# Tuning a minibinder against primosomal replication protein N

The target is primosomal replication protein N from Ectothiorhodospiraceae.

Target sequence: MSDGQTSNRVIFTGVLVDRVSLRESPAGIPIARFALDHQSAQSEAGVPRSQMLRVGVRAAGKALCQGLDRLPAGTPLEVRGYLARSDQREDYKLILCAKRITRLDTTEESHQE

Starting minibinder: SDEEYEPYESLVQTFLKVIRESGVLPAFAKFVAKSLDKEEKRIFIRVLEKEKKKFPEEAKYFDEFIEYLKEN

A model of the two together, with the target as the first chain:
Amino acid sequence: MSDGQTSNRVIFTGVLVDRVSLRESPAGIPIARFALDHQSAQSEAGVPRSQMLRVGVRAAGKALCQGLDRLPAGTPLEVRGYLARSDQREDYKLILCAKRITRLDTTEESHQE
Amino acid sequence: SDEEYEPYESLVQTFLKVIRESGVLPAFAKFVAKSLDKEEKRIFIRVLEKEKKKFPEEAKYFDEFIEYLKEN
Repeated sequence: MSDGQTSNRVIFTGVLVDRVSLRESPAGIPIARFALDHQSAQSEAGVPRSQMLRVGVRAAGKALCQGLDRLPAGTPLEVRGYLARSDQREDYKLILCAKRITRLDTTEESHQE
Repeated sequence: SDEEYEPYESLVQTFLKVIRESGVLPAFAKFVAKSLDKEEKRIFIRVLEKEKKKFPEEAKYFDEFIEYLKEN
């Protein structure tokens, strides 16, 4: 049924602020936390608005977290995922939970399939 | 620094980490330049010129990035 279907899907791009913080859950599942600096030009009722913000990201699981701790600060990334309530640390009220993370600084976009 | 400039100043701090940790500076510069419109580039260049004075050891990287933003 298309009626009443809900959505929580985000596609977000930015540059890695600092090296990824990797840890494990009590069950031994890898969990990555990091932040992205984002810049874009948006339009609100025909008026251009610059958006510059920092978004917290969480990734869980071996496949998603593989190699993230080797990314240098400044690496451009695309994150596809959903918004969730943060763990109430620092200033973040929402966190972007990643389902797919793609480096944008490589020429190997054919690997995305 | 001014409220209008604060997000650009934050981006300078990420740029400094990129310089010091190296390995992605061309990709960082290309992505940032692509993400900013003409007016945002002018503002960011002004902030880069101001912040450069605080970081003389990195001045050549600031100059290269400023030139890149002017060309792209």

Every structure and outcome here is a model's prediction, and none comes from an experiment.

## 1. What do V18W and E40T do?

The mutant scores about level with its parent, the starting design, which stays in place. In helix 1, V18 only grazes the target's A73 and G74, while tryptophan covers P72 through T75. However, the binder's V24 and A27 lose contacts on that patch, perhaps cancelling the gain. T40 keeps the glutamate's hydrogen bond to target S50.

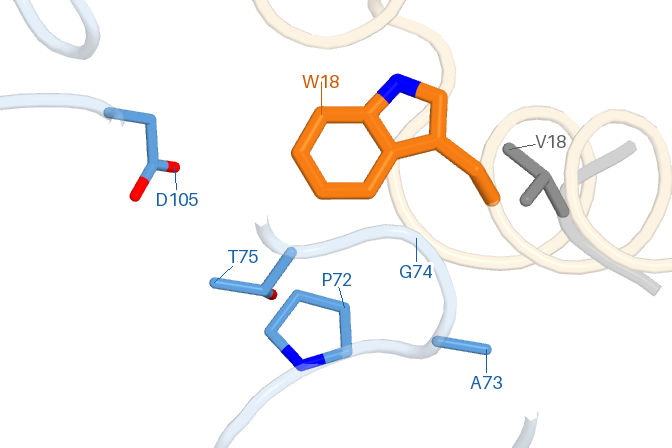
V18W beside target P72 to T75 and D105, with the old side chain gray, the new one orange and target residues blue. Throughout, dashed lines are the polar contacts of just the one model drawn; some don't hold up in repeat predictions, and the text doesn't count them.

## 2. How does a mutant with L11I, K17R, E21M and S22L fare?

It scores below the parent and cannot be placed reliably on the target. In the parent, L11 rests against target Q39, and K17 forms a salt bridge with target D18. Arginine keeps that charge, but without a trustworthy structure the cause of the drop is unclear.

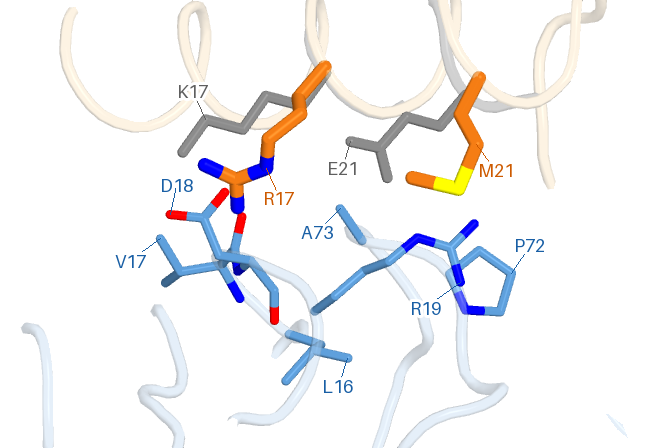
K17R and E21M overlaid on the parent's pose, near target L16 to R19, P72 and A73.

## 3. What about T14W, V24L, F28T and E40S?

This set lands below the parent, with an uncertain binding mode. T14W replaces a small hydrogen-bonding partner of target D37 with a bulky ring, and F28T removes the ring lying over target V15 and G74. Either could be costly.

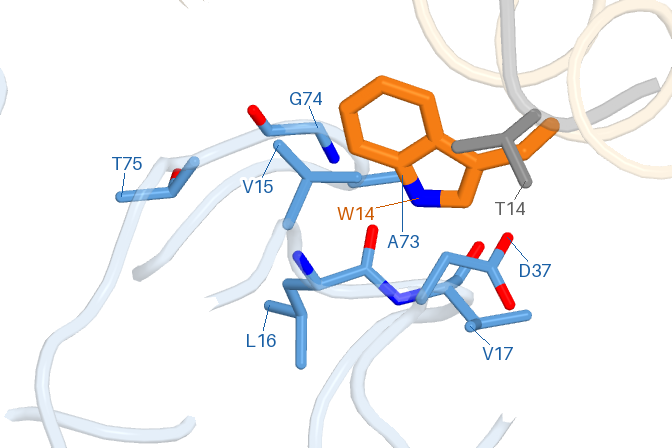
T14W overlaid on the parent's pose, near target V15, V17, D37 and A73 to T75.

## 4. Where do Y8F, L11E, A27S and F28M leave the design?

They leave it scoring below the parent, with no dependable docking. L11E puts a charge where leucine lay against target Q39, and F28M takes the ring away from target V15 and G74. Poorer nonpolar packing is a plausible explanation.

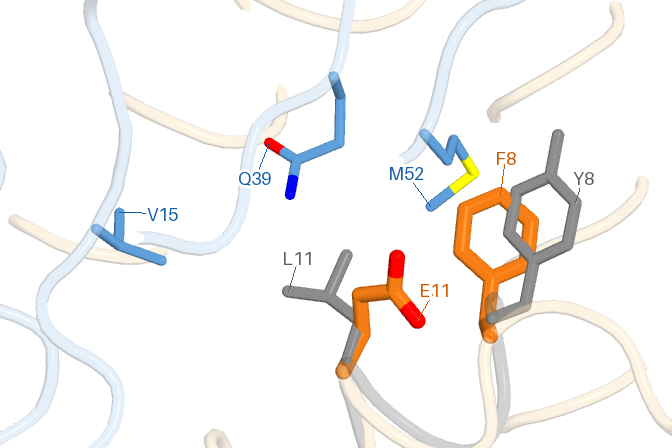
L11E and Y8F overlaid on the parent's pose, with target V15, Q39 and M52.

## 5. What happens with F28Y and F31Y?

The pair scores above the parent and is carried forward. Both rings sit in helix 2. Y28 touches target V15 and G74 just as phenylalanine did. Y31 still lies across target T13 to V15 and P76, and now hydrogen-bonds to T13 and to the backbone of T13 and G14.

A hydroxyl can satisfy polar groups along a strand that a bare ring can only cover, making Y31 the likelier contributor, though the mutations arrive together. The binder's S35 also gains a hydrogen bond to target Q39.

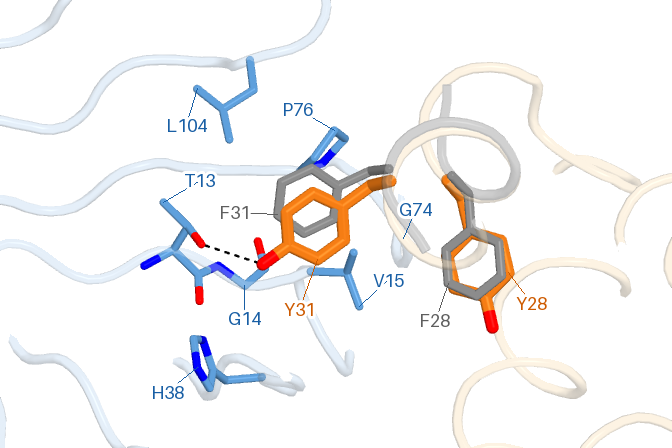
F31Y and F28Y against target T13 to V15, G74, P76 and L104.

## 6. How do L11M, A27M and S35R compare?

The score falls far below the new parent's, and the placement is unreliable. A27 fits against target P76 and D105, and S35 bonds to target Q39. Long side chains may crowd sites that these small residues fill comfortably.

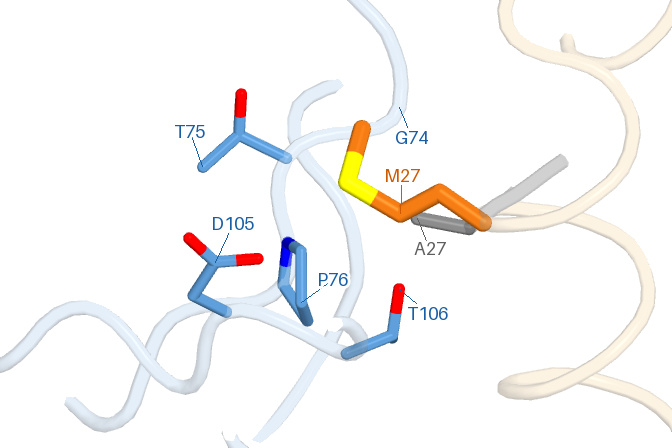
A27M near target G74 to P76, D105 and T106.

## 7. What comes of D2E, T14I, E21N and Y28F?

This mutant scores far below the parent, with no clear arrangement on the target. Isoleucine cannot make T14's hydrogen bonds to target D37 and R54, and asparagine cannot make E21's salt bridge to target R19. The effects can't be separated.

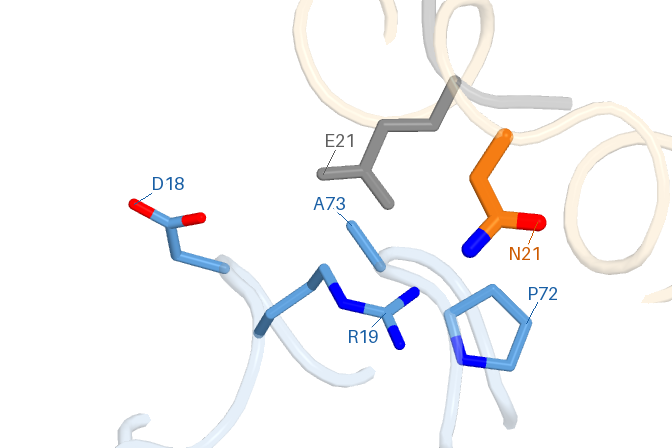
E21N overlaid on the parent's pose, near target D18, R19, P72 and A73.

## 8. What is the effect of S10R, V18A, E21Q and L25R?

Together they score far above the parent and take its place. E21 paired with target R19 but also sat near the like-charged D18. Neutral Q21 trades the salt bridge for a hydrogen bond to D18 and keeps the bond to the target's A73 backbone, plausibly relieving repulsion. The smaller A18 only brushes target A73 and G74, and may let helix 1 settle closer.

The arginines are harder to explain. R10 leans on target R54 despite their shared charge, and R25 gives up leucine's contact with target G74 without finding a steady partner here.

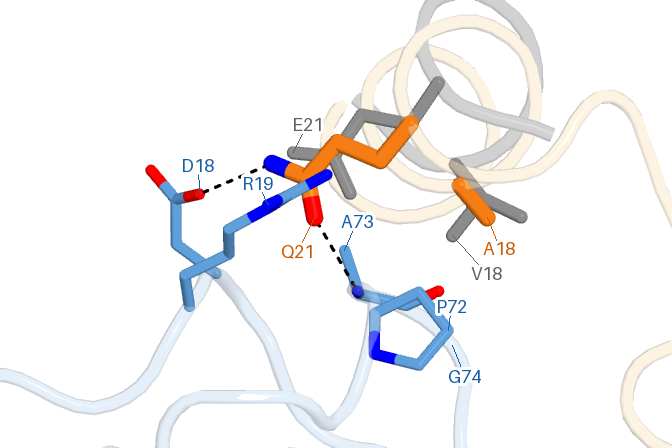
E21Q and V18A beside target D18, R19 and P72 to G74.

## 9. What do E6R, Q13E and S22A change?

The mutant scores above its parent and becomes the next one. Binder positions 6 and 13 have no lasting target contact before or after, and A22 meets target P72 as serine did. The binder's A18 now rests on target A73, but the contacts explain little of the gain.

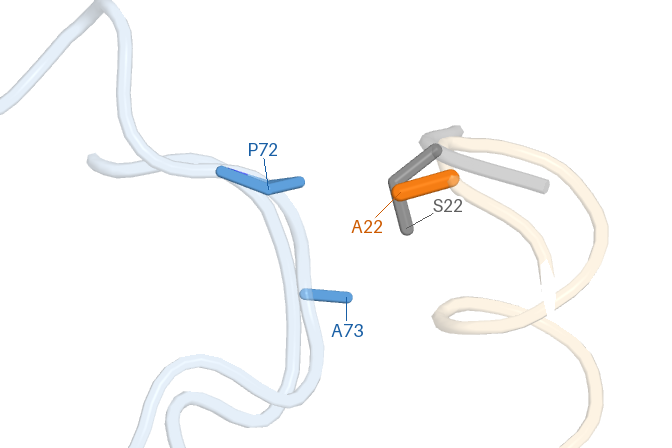
S22A next to target P72 and A73.

## 10. How about R6E, R10S, A18V and Q21E?

These reversions to starting residues score far below the parent. E21 regains the salt bridge to target R19 but loses glutamine's hydrogen bonds to D18 and A73. Helix 1 also loosens, with L11 leaving target D37 and M52, and T14 leaving target V17. R25 is still present, so it appears insufficient to sustain the earlier gain.

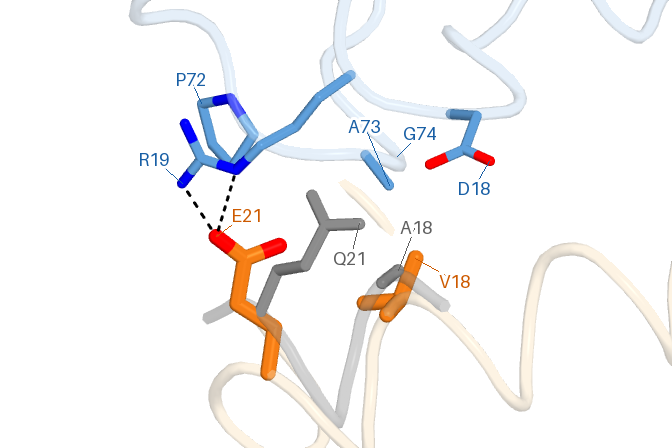
Q21E and A18V beside target D18, R19 and P72 to G74.

## 11. What follows from V32I, S35H and F55H?

The result is a score far below the parent's. H35 still touches target Q39 but lacks serine's hydrogen bond, and the binder's Y31 loses its bond to the target's T13 backbone. I32 only skims target V15 and Q39. Position 55 has no steady contact, so any effect there is probably indirect.

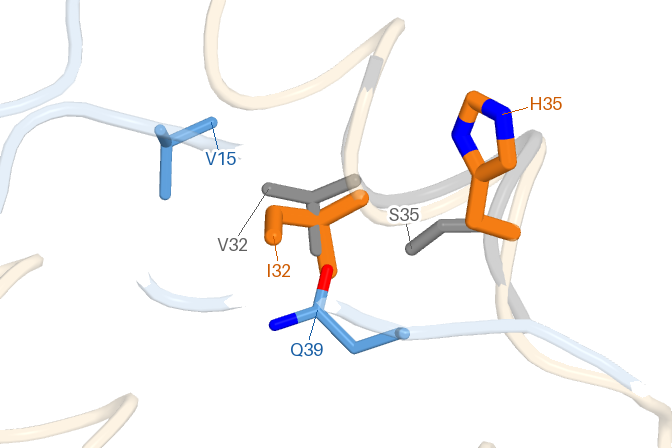
S35H and V32I with target V15 and Q39.

## 12. And D2E with V32I and S35H?

This combination scores below the parent. I32 now sits against target V15, and E2 has no steady partner. The hydrogen bonds from position 35 to target Q39 and from Y31 to the target's T13 backbone again disappear, hinting that histidine nudges helix 2 out of position.

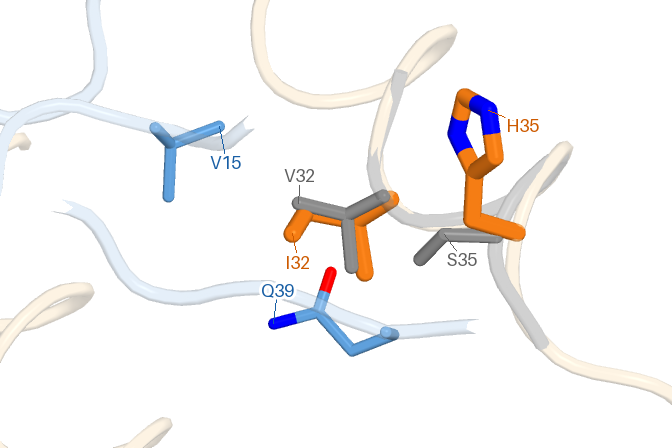
S35H and V32I near target V15 and Q39.

## 13. How do R10H, I19V, Y31F and L36K turn out?

They score far below the parent, leaving the complex uncertain. Y31F deletes the hydroxyl that bonds to target T13 and G14, and L36K puts a charge where leucine met target Q39. The drop fits a role for that hydroxyl without isolating it.

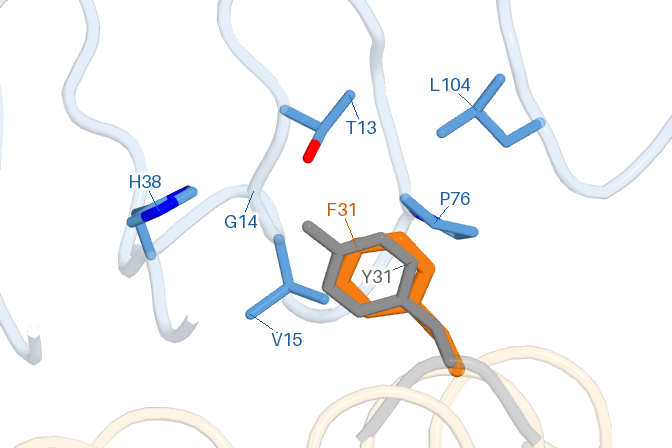
Y31F facing target T13 to V15, H38, P76 and L104.

## 14. What do A22G, Y28F and V32I amount to?

The score is essentially unchanged, and the parent is kept. F28 covers target V15 and G74 as tyrosine did, I32 meets V15, and G22 lets go of target P72. Unless these effects offset each other, the hydroxyl at binder position 28 is dispensable and isoleucine is tolerated at 32.

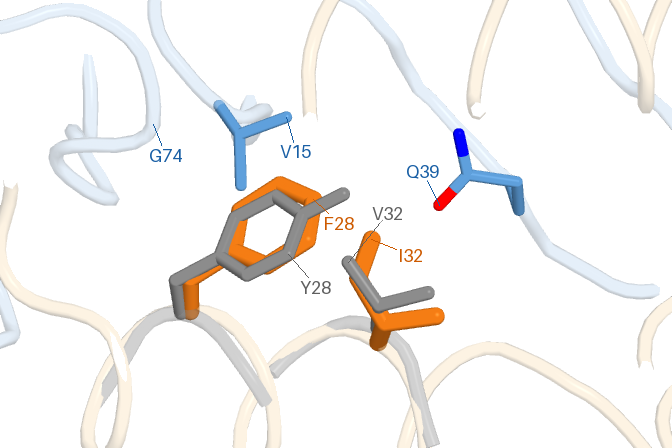
Y28F and V32I with target V15, Q39 and G74.

## 15. Where does a mutant with Y8I, T14N and S35Q land?

It scores far below the parent and has no credible docked structure. Y8I removes the ring touching target M52. N14 and Q35 remain polar, but their different reach may spoil the hydrogen bonds that T14 makes to target D37 and R54, and S35 to target Q39.

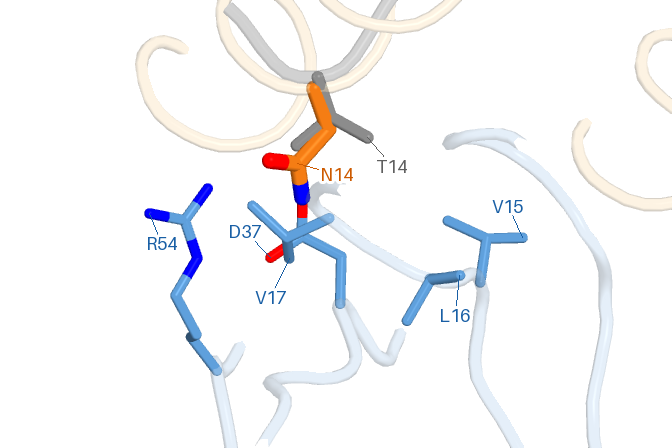
T14N overlaid on the parent's pose, near target V15 to V17, D37 and R54.

## 16. What happens with A29M and S35H?

The pair comes in below the parent. M29 has no regular contact with the target, and H35 again lacks the bond to target Q39. Helix 1 seems to shift too: K17 gains a bond to the target's V17 backbone, while T14 loses its bond to target D37.

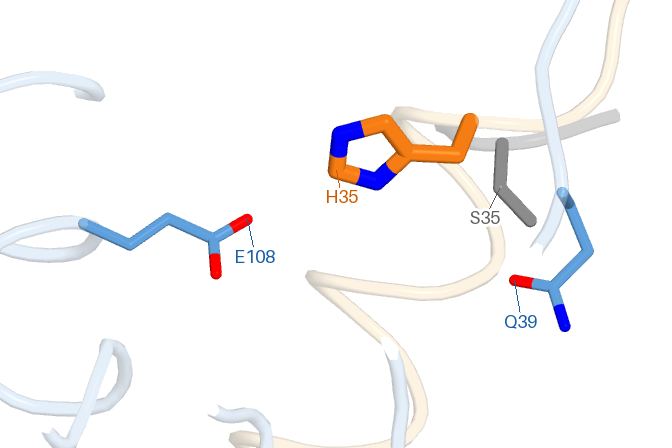
S35H with target Q39 and E108.

## 17. What about S35H with R46K?

The mutant scores below the parent. R46K is a conservative swap with no steady target contact, which points to histidine as the cause. The bond to target Q39 is gone, as is Y31's bond to the target's T13 backbone. Every S35H mutant scores lower, suggesting this site needs serine's compact hydroxyl.

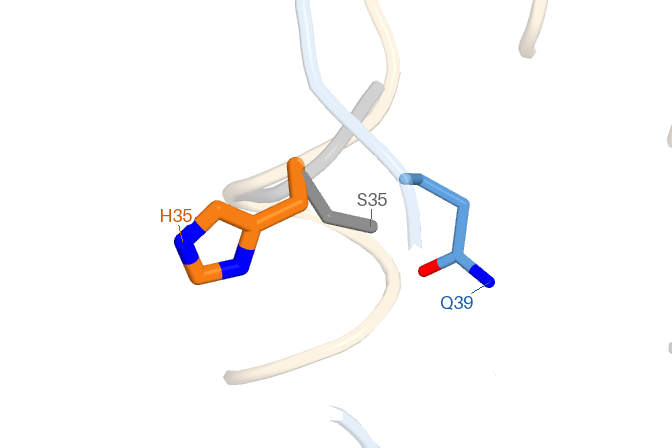
S35H beside target Q39.

## 18. How do A18L, Q21H, R25L and Y31H fare?

They score far below the parent, and no reliable complex emerges. In this parent, R25 touches target P72 and forms a salt bridge with D105, which leucine cannot do. The other mutations add bulk beside target A73 and replace the hydrogen-bonding Q21 and Y31, so several causes are possible.

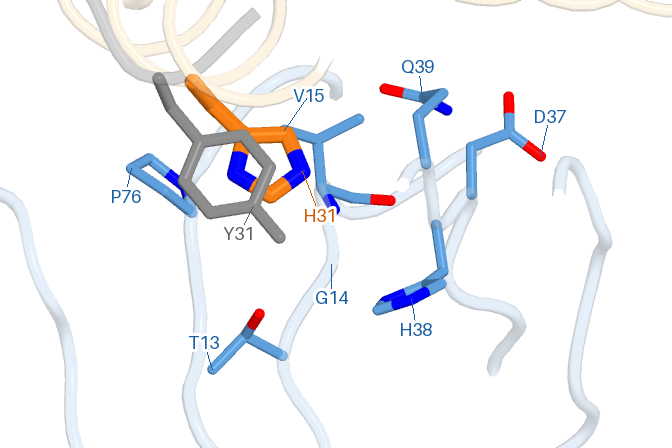
Y31H overlaid on the parent's pose, near target T13 to V15, D37 to Q39 and P76.

## What does this target want from a binder?

The best design is mutant 9, which scores far above the start and has a confidently predicted interface. It carries E6R, S10R, Q13E, V18A, E21Q, S22A, L25R, F28Y and F31Y.

Final sequence: SDEEYRPYERLVETFLKAIRQAGVRPAYAKYVAKSLDKEEKRIFIRVLEKEKKKFPEEAKYFDEFIEYLKEN

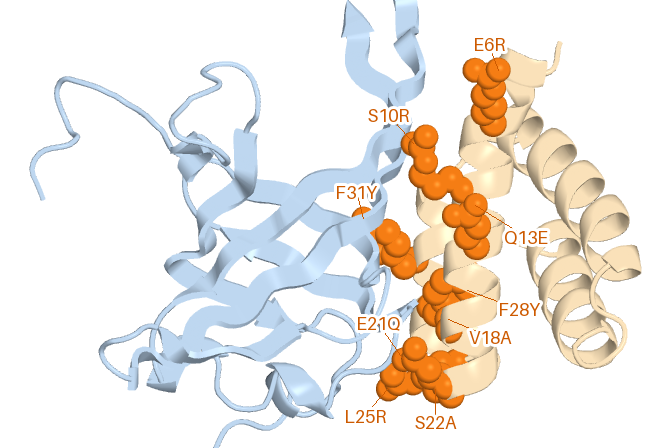
The final complex, with the target pale blue, the binder pale orange and side chains that differ from the start as orange spheres.

On helix 2, the predictions favor tyrosine at 31, covering the target's T13 to V15 strand and hydrogen-bonding to it. They also favor an aromatic ring at 28 over target V15 and G74, a small residue at 27 by target P76, and serine at 35 for target Q39.

On helix 1, they favor nonpolar packing from P7, Y8 and L11 around target M52, threonine at 14 for target D37 and R54, and lysine at 17 for target D18. The best-scoring combination adds alanine at 18, neutral glutamine at 21 beside the target's oppositely charged D18 and R19, and arginines at 10 and 25. Those four arrive together, so their separate contributions are unknown.

The clearest thing to avoid is a larger side chain at binder position 35. Replacing L11 or T14, or removing Y31's hydroxyl, also accompanies lower scores, though always alongside other mutations.